# Design review: a minibinder for ribosomal protein uL18

The starting design is a helical, acid-rich minibinder of 70 residues that has no reliably modelled position on its target, large ribosomal subunit protein uL18 from Beijerinckia indica subsp. indica. All structures and binding effects here are computed, not measured.

Target: MAKDIEATERRKARVRRSLRARAYGKPRLSVFRSSKQIYCQIIDDGEGKTLVAASSLEKANREGLKTGATVEAAKIIGKLIAERAVQAGIKDVIFDRGAYMYHGRVKALADGAREGGLNF

Starting design: MEDEEEALEFLELLEENADDFLDTFDSFSEAARDFKRQAELLGMDPPTADEAFAVFEKIYREYAREERRR

The two are predicted to dock like this:
């Protein structure tokens, strides 16, 4: 019962953030993480299309990052997606932390993304 | 090729976050199309992207089944 209600509320919150991003005309920077890796993407919610992505799981990043489980790795990936976004002409985004708390790897990724040139 | 391990780790990451990922899109077709694009953006070759799509479809079916049980 409570678990089902909580899952439903998370879904509604994610939908509202997506709708707000479309209403503002801004793409959405979304973050996903696992025990081993971190992934982020910038999504055009109007077209349902990922414009830019970056992850610790990429071959090029694996050699420089021993794991995607650290705050340091998350910051590096945040800077990487920002650099890729700026190259694609994207600077203003909506940051979507999903159901995660704004600390640890999620915060570090956001800090890196701001350092790399994203505004949010 | 050696890219199979990369694809499997990407799919495991998305599976752990399936609720958030599937809520991003309005339909399965949009989610599936974008999933392949994400793999390509991360440098996976087309055969690896096709494997990723097949696993994504399995995840989507399991997610839909669980929704009906609730």
């Amino acid at each position: 019962m409570a678990k089902d209600i909580e899952a439903t509320e998370r879904r509604k919150a994610r939908v509202r953030r997506s709708l707000r991003a479309r209403a503002y005309g801004k793409p959405r920077l979304s973050v996903f993480r696992s025990s081993k890796q971190i992934y982020c993407q910038i999504i055009d919610d109007g077209e349902g299309k990922t414009l830019v992505a970056a992850s610790s799981l990429e071959k090029a990043n694996r050699e420089g990052l021993k794991t995607g489980a650290t705050v340091e790795a998350a910051k590096i990936i945040g800077k990487l997606i920002a650099e890729r976004a700026v190259q694609a002409g994207i600077k203003d985004v909506i940051f979507d932390r999903g159901a995660y708390m704004y600390h640890g790897r999620v915060k570090a990724l956001a800090d890196g993304a701001r350092e790399g040139g994203l505004n949010f | 090729m050696e890219d199979e391990e990369e694809a499997l780790e990407f799919l495991e990451l998305l599976e752990e976050n399936a609720d958030d990922f599937l809520d991003t899109f309005d339909s399965f077709s949009e989610a599936a199309r974008d999933f392949k694009r994400q793999a390509e953006l991360l440098g996976m070759d087309p055969p690896t992207a096709d494997e990723a799509f097949a696993v994504f479809e399995k995840i989507y079916r399991e997610y839909a089944r669980e929704e009906r049980r609730r």

Replacements are always in the binder, and each design is compared with the baseline, the best design up to that point.

## 1. L13F+E30D

L13F+E30D is predicted to be unfavorable for binding. It puts an aromatic ring in helix 1 and a shorter acid in helix 2. The binder finds no definite position before or after, so contacts cannot explain the decline.

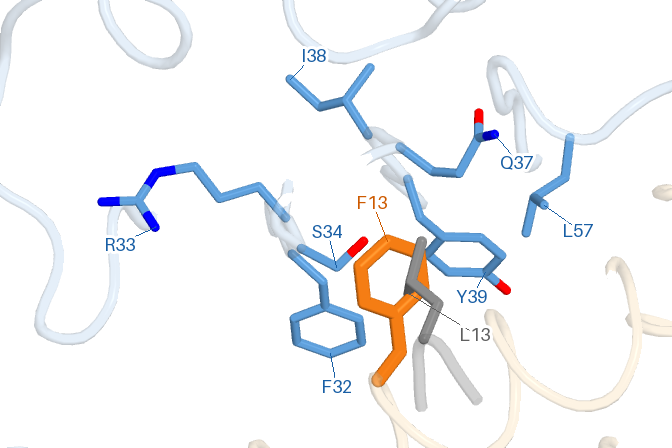
L13F near target Phe32, Gln37 and Tyr39, with the old side chain gray, the new one orange and target residues blue. Here and below, any dashes link polar atoms that lie close in one sampled model; a bond that most other predictions lack is treated as absent in the text.

## 2. L13I+T24N

Applied to this binder, L13I+T24N is predicted to be beneficial. Helix 1 now settles onto the target's strands. Binder Ile13 rests against target Gln37 and Tyr39, while binder Asn24 hydrogen-bonds to target Arg28, Ser30 and Gln41 and touches Ile43. A branched hydrocarbon and an amide plausibly suit these partly nonpolar, partly polar surroundings, though neither is tested alone. This becomes the baseline.

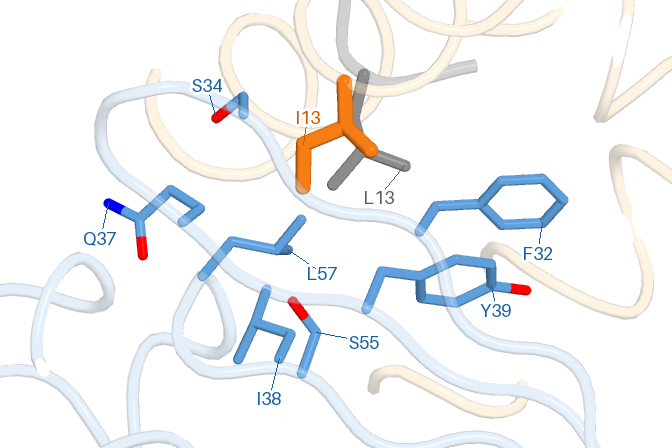
L13I beside target Phe32, Gln37, Tyr39 and Leu57.

## 3. F10L+R37V

F10L+R37V probably leaves the binder holding the target far less tightly in the model. In the baseline, binder Phe10 lies against target Tyr39 and Leu57, and binder Arg37 hydrogen-bonds to the backbone of target Thr50, despite the like charge of target Lys49 nearby. With the ring and the hydrogen-bond donor both gone, the placement becomes uncertain.

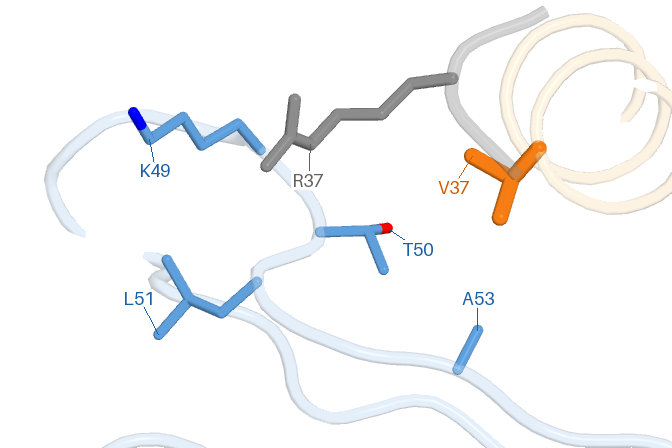
R37V near target Lys49, Thr50 and Leu51.

## 4. Q38A+L42I

For the Q38A+L42I variant, the computed verdict is detrimental. In helix 2, binder Ala38 gives up glutamine's hydrogen bonds to target Tyr39 and Gln41. Binder Ile42 keeps leucine's contacts with target Tyr39, Ala54 and Glu58 but loses Ala53. Binder Asn24 also loses its bond to target Ser30, so thinner hydrogen bonding may be the cost.

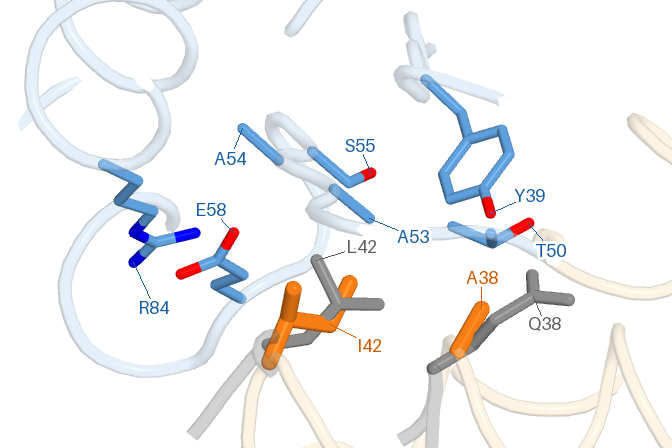
L42I and Q38A with target Tyr39, Thr50, Ala53, Ala54 and Glu58.

## 5. E6A+E30Q+L42I

Looking at E6A+E30Q+L42I, the predicted verdict is favorable. Binder position 6 trades contacts with target Leu57 and Glu58 for Arg62, which also gains a salt bridge from binder Asp3. Binder Gln30 rests on target Gly48, where glutamate only skimmed Glu47 and Gly48. Removing acids near these target acids may ease repulsion. Binder Ile42 keeps all of leucine's partners this time. All three replacements enter the baseline.

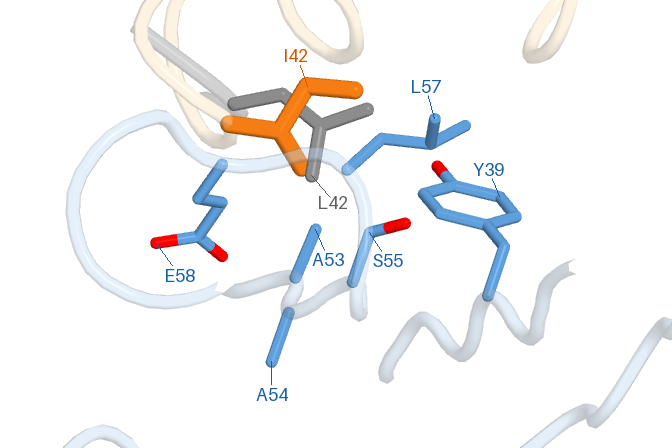
L42I against target Tyr39, Ala53, Ala54 and Glu58.

## 6. E9R+D20Y+I42E

For the E9R+D20Y+I42E variant, we'd expect binding to be much weaker than the baseline's. Binder Glu9 forms a salt bridge with target Lys36, and binder Asp20 does so with target Arg10 and Arg14. The replacements remove both acids and put a negative charge at binder position 42, beside target Glu58. Any of these could account for the loss of a defined pose.

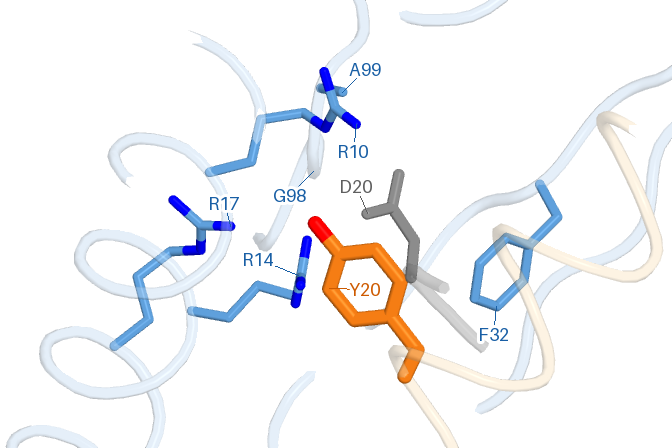
D20Y, laid onto the baseline's pose, near target Arg10, Arg14 and Phe32.

## 7. Y63R+E67V

Y63R+E67V comes out unfavorable in the prediction. Neither helix 3 position has a lasting target contact in the baseline, and afterwards binder Val67 merely grazes target Arg11. A more positive binder may suit this basic surface less well, but the direct contacts do not explain the result.

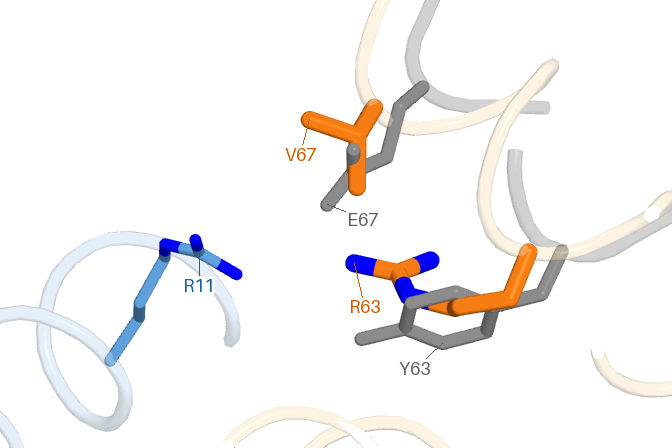
E67V and Y63R near target Arg11, with the old binder laid onto the new pose.

## 8. I13R+R37S

In this binder, I13R+R37S is predicted to be highly detrimental. Binder Ile13 nestles against target Phe32, Arg33 and Gln37, a likely poor home for a long, positive side chain. Serine at binder position 37 is probably too short to keep arginine's bond to the target Thr50 backbone. No dependable pose remains.

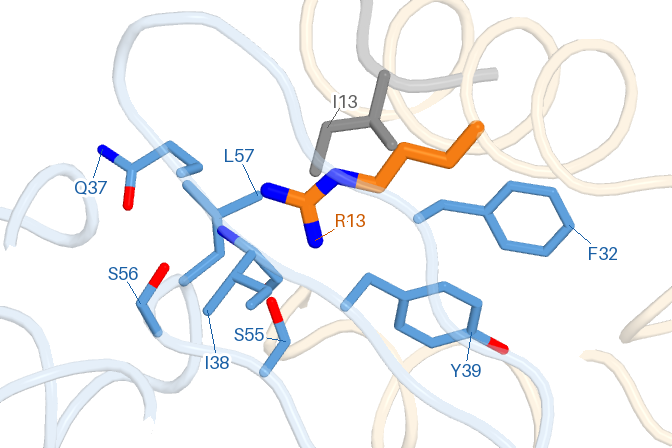
I13R, laid onto the baseline's pose, among target Phe32, Gln37, Ile38 and Tyr39.

## 9. E2Y+A6M+D34T

E2Y+A6M+D34T is expected to leave the binder much more loosely bound. Binder Glu2 only brushes target Arg62, while binder Ala6 sits against it, where methionine may be crowded. Binder Asp34 seems to have most to lose, since it touches target Lys49 and hydrogen-bonds to both the side chain and backbone of Thr50. The variant cannot be placed reliably.

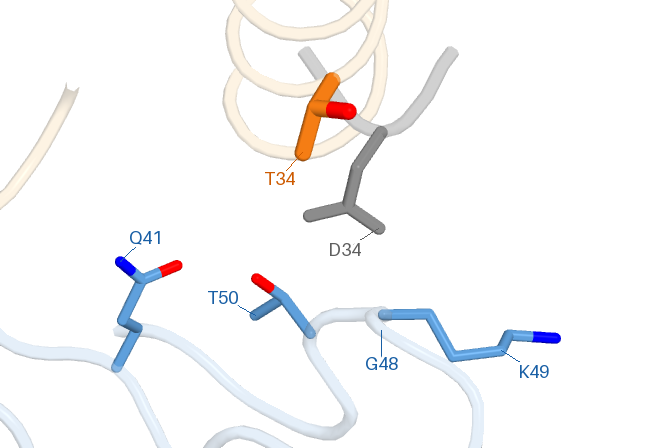
D34T near target Gln41, Lys49 and Thr50.

## 10. D34A+E67L

The D34A+E67L variant receives a strongly detrimental computed verdict. Binder Ala34 has no side-chain hydrogen-bond acceptor and keeps only a faint contact with target Thr50, while binder Gln38 loses its bond to target Gln41. Binder position 67 stays clear of the target, so losing the aspartate is the likelier cause.

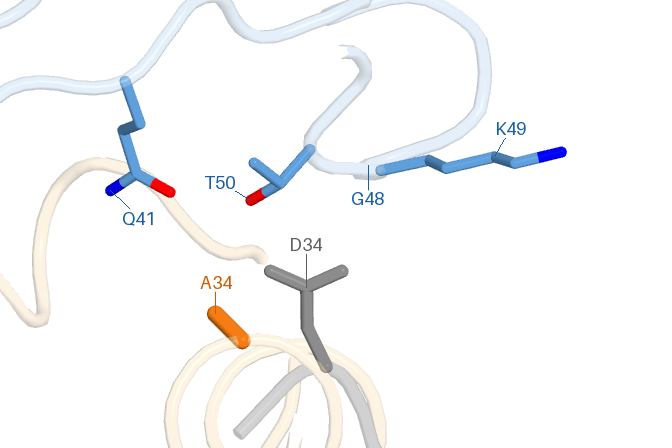
D34A beside target Gln41, Lys49 and Thr50.

## 11. D20E+Y63M

For D20E+Y63M, the modelled verdict is unfavorable. The longer binder Glu20 keeps the salt bridge to target Arg10 but merely touches Arg14, and binder Asp26 loses its bridge to target Arg22. Binder position 63 makes no lasting contact either way. Poorer charge pairing may contribute, although an effect on helix 3 cannot be excluded.

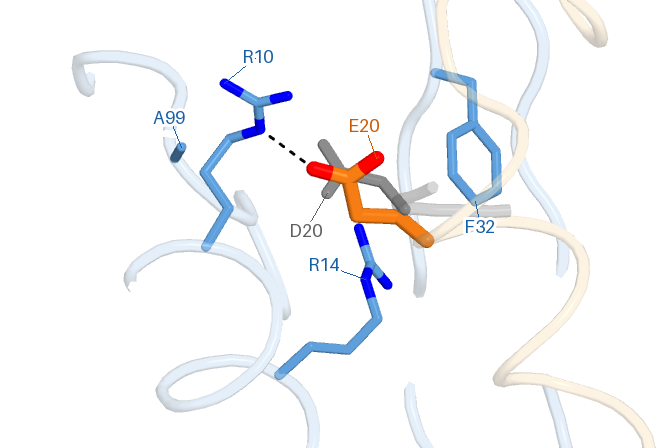
D20E with target Arg10, Arg14 and Phe32.

## 12. Q38A+R70Q

With Q38A+R70Q, we'd expect stronger binding than the baseline's. Binder Ala38 again gives up glutamine's hydrogen bonds, but now fits against target Tyr39. Its neighbors take over those partners: binder Asp34 bonds to target Gln41, and binder Arg37 to target Tyr39. Binder Gln70 removes a terminal positive charge and lightly touches the target helix bearing Arg11.

The gain comes despite lost salt bridges to target Arg10, Arg11 and Arg22. Since Q38A also appears in the weaker design 4, its value may depend on context, or R70Q may supply the benefit. Both join the baseline.

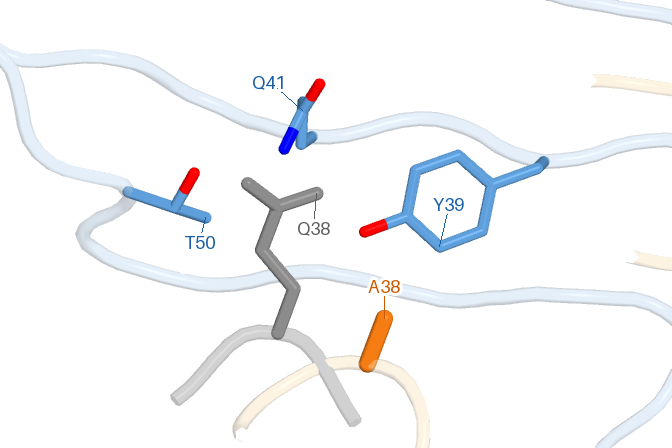
Q38A beside target Tyr39, Gln41 and Thr50.

## 13. E15R+D20S

E15R+D20S has essentially no predicted effect. Binder position 15 stays out of the interface. Binder Asp20 now only skims target Arg14, Phe32 and Ala99, and serine rests against Phe32 instead. With its salt bridges already gone, this acid appears dispensable. The baseline is unchanged.

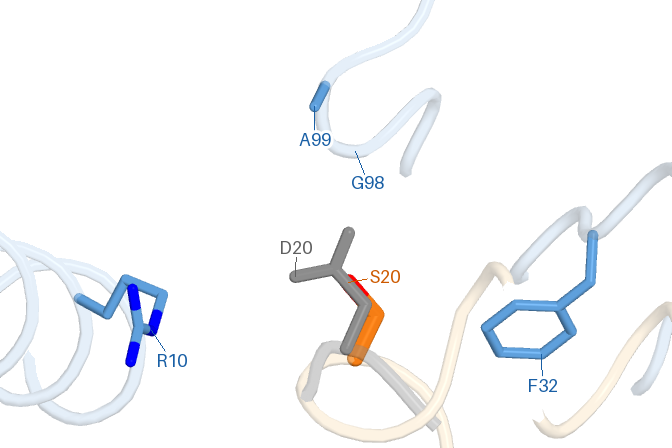
D20S near target Arg10, Phe32 and Ala99.

## 14. L22M+F28Y+R37V

Applied to the baseline, L22M+F28Y+R37V is predicted to be very damaging. Binder Val37 loses arginine's hydrogen bond to target Tyr39 and hardly reaches Thr50. Binder positions 22 and 28 make no lasting target contact, though they could affect the fold. New bonds to target Arg11 do not compensate.

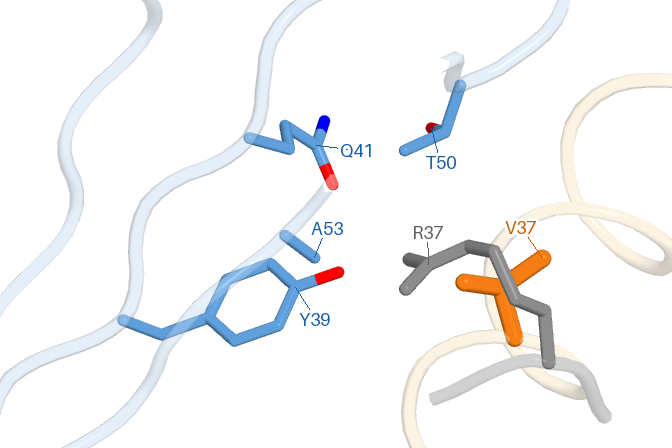
R37V with target Tyr39, Gln41 and Thr50.

## 15. F10L+D34G

F10L+D34G is predicted to loosen the binder's hold greatly. Binder Leu10 still reaches target Leu57 but loses Tyr39. Binder Gly34 gives up the bonds to target Gln41 and Thr50 and may also destabilize helix 2. Binder Arg37 loses its bond to target Tyr39, so both helices appear to slacken around that ring.

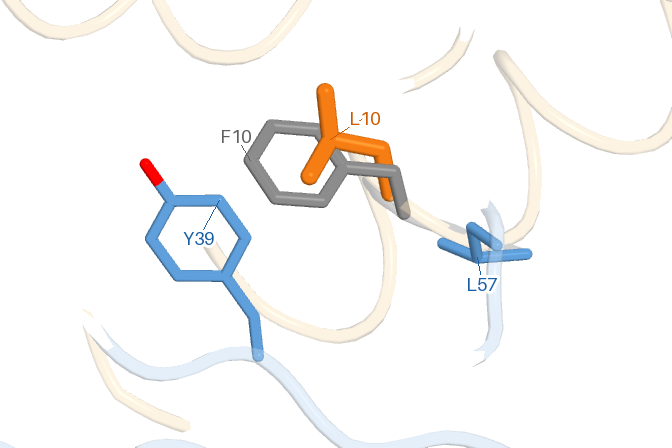
F10L beside target Tyr39 and Leu57.

## 16. D20S+R37V+E66K

The computed verdict on D20S+R37V+E66K is detrimental. Binder Val37 loses contact with the target, and binder Asp34 loses its bond to target Gln41. Binder Ser20 and Lys66 only graze target Phe32 and Arg10, respectively. D20S is tolerated in design 13, which points toward R37V or the charge reversal at binder position 66. The drop is smaller than in design 14, perhaps helped by a new salt bridge from binder Glu67 to target Arg10.

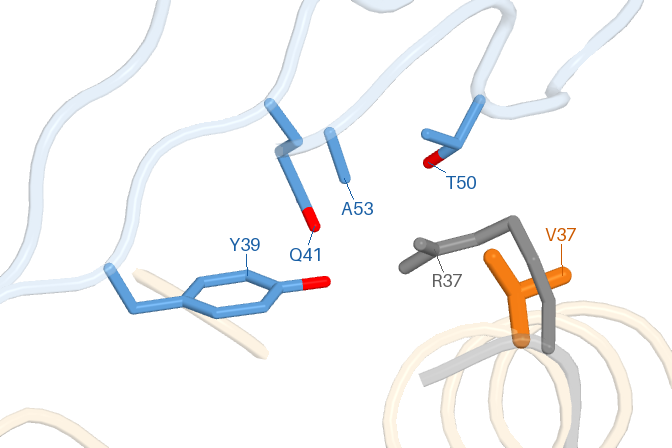
R37V near target Tyr39, Thr50 and Ala53.

## 17. N24H+L41V

Looking at N24H+L41V, the prediction is strongly unfavorable. Binder His24 keeps the bond to target Arg28 and adds bonds to Ser30 and Asp45. The shorter binder Val41, however, loses leucine's contacts with target Ala53, Ala54 and Glu58. Binder Asp34 and Arg37 also lose their bonds to target Gln41 and Tyr39, suggesting that extra bonds on helix 1 cannot offset a poorly seated helix 2.

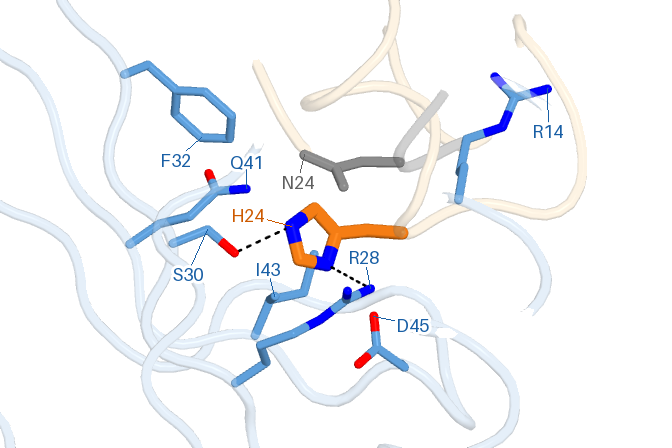
N24H among target Arg28, Ser30, Ile43 and Asp45.

## 18. N17W+L41H

For N17W+L41H, we'd expect far weaker binding than the baseline's. Binder Asn17 lies against target Phe32 and hydrogen-bonds to Tyr100 and the Arg33 backbone, an arrangement that bulky tryptophan is unlikely to reproduce. Binder His41 brings a polar ring to the target alanines that leucine covers. The model no longer settles on a pose.

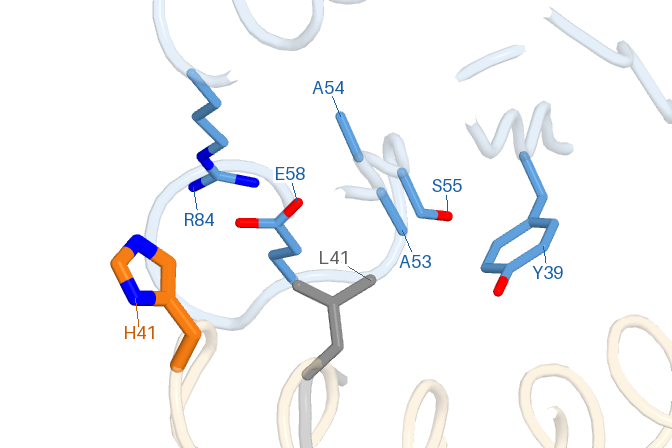
L41H, laid onto the baseline's pose, near target Ala53, Ala54 and Glu58.

## 19. N24S+F25M+L41F

N24S+F25M+L41F is strongly unfavorable in the model, and the placement again becomes uncertain. Serine at binder position 24 may fall short of target Arg28, while binder Phe25 has only a glancing contact with target Gly48 to lose. Binder Phe41 is hydrophobic like leucine, so if it is responsible, shape is the likely problem.

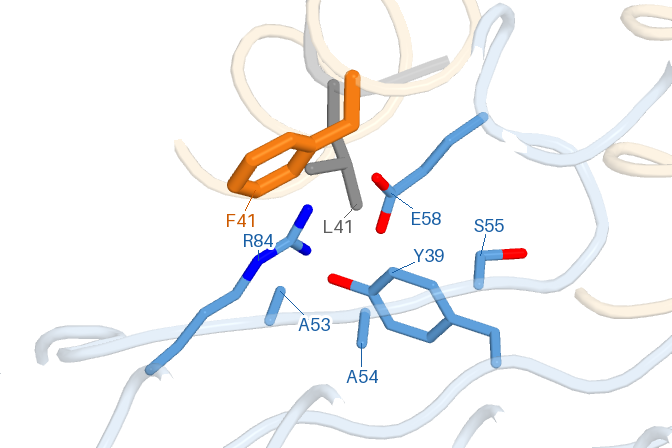
L41F near target Tyr39, Ala53, Ala54 and Glu58.

## What this target wants from a binder

The best design is design 12, carrying E6A+L13I+T24N+E30Q+Q38A+L42I+R70Q. It is predicted to bind far better than the start, through a confidently modelled interface.

Final design: MEDEEAALEFLEILEENADDFLDNFDSFSQAARDFKRAAELIGMDPPTADEAFAVFEKIYREYAREERRQ

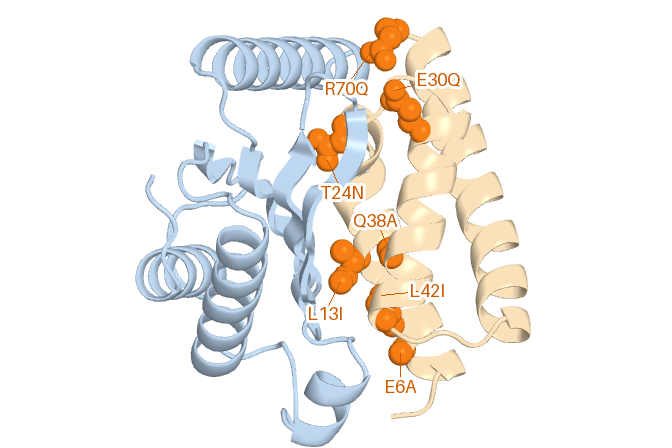
The whole final complex, with the target pale blue, the binder pale orange and side chains that differ from the start as orange spheres.

The predictions favor two helices lying across the target's strands. On binder helix 1, they favor aromatic Phe10 against target Tyr39 and Leu57, and branched Ile13 against target Phe32, Arg33, Gln37 and Ile38. Compact amides supply hydrogen bonds, from binder Asn17 to target Tyr100 and the Arg33 backbone, and from binder Asn24 to target Arg28.

On binder helix 2, they favor the acceptor Asp34 for target Gln41 and Thr50, and the long donor Arg37 for target Tyr39, with a small Ala38 alongside. Binder Leu41 covers target Ala53 and Ala54, and binder Ile42 meets target Leu57. Every design replacing binder Asp34, Arg37 or Leu41 is predicted to bind less well, though always with other replacements present.

Around the rim, the models pair binder Asp3 with target Lys59 and Arg62, binder Glu9 with target Lys36, binder Asp19 with target Arg10, and binder Glu67 with target Arg11. Near the target's own Glu47 and Glu58, they lean toward neutral residues such as binder Gln30 and Ala6.

The predictions argue against shortening binder residues 10, 34 and 37, putting charge at 13 or 42, adding bulk at 17, or reshaping 41. Salt bridges and hydrogen bonds gained at the edges do not appear to make up for disturbing this center.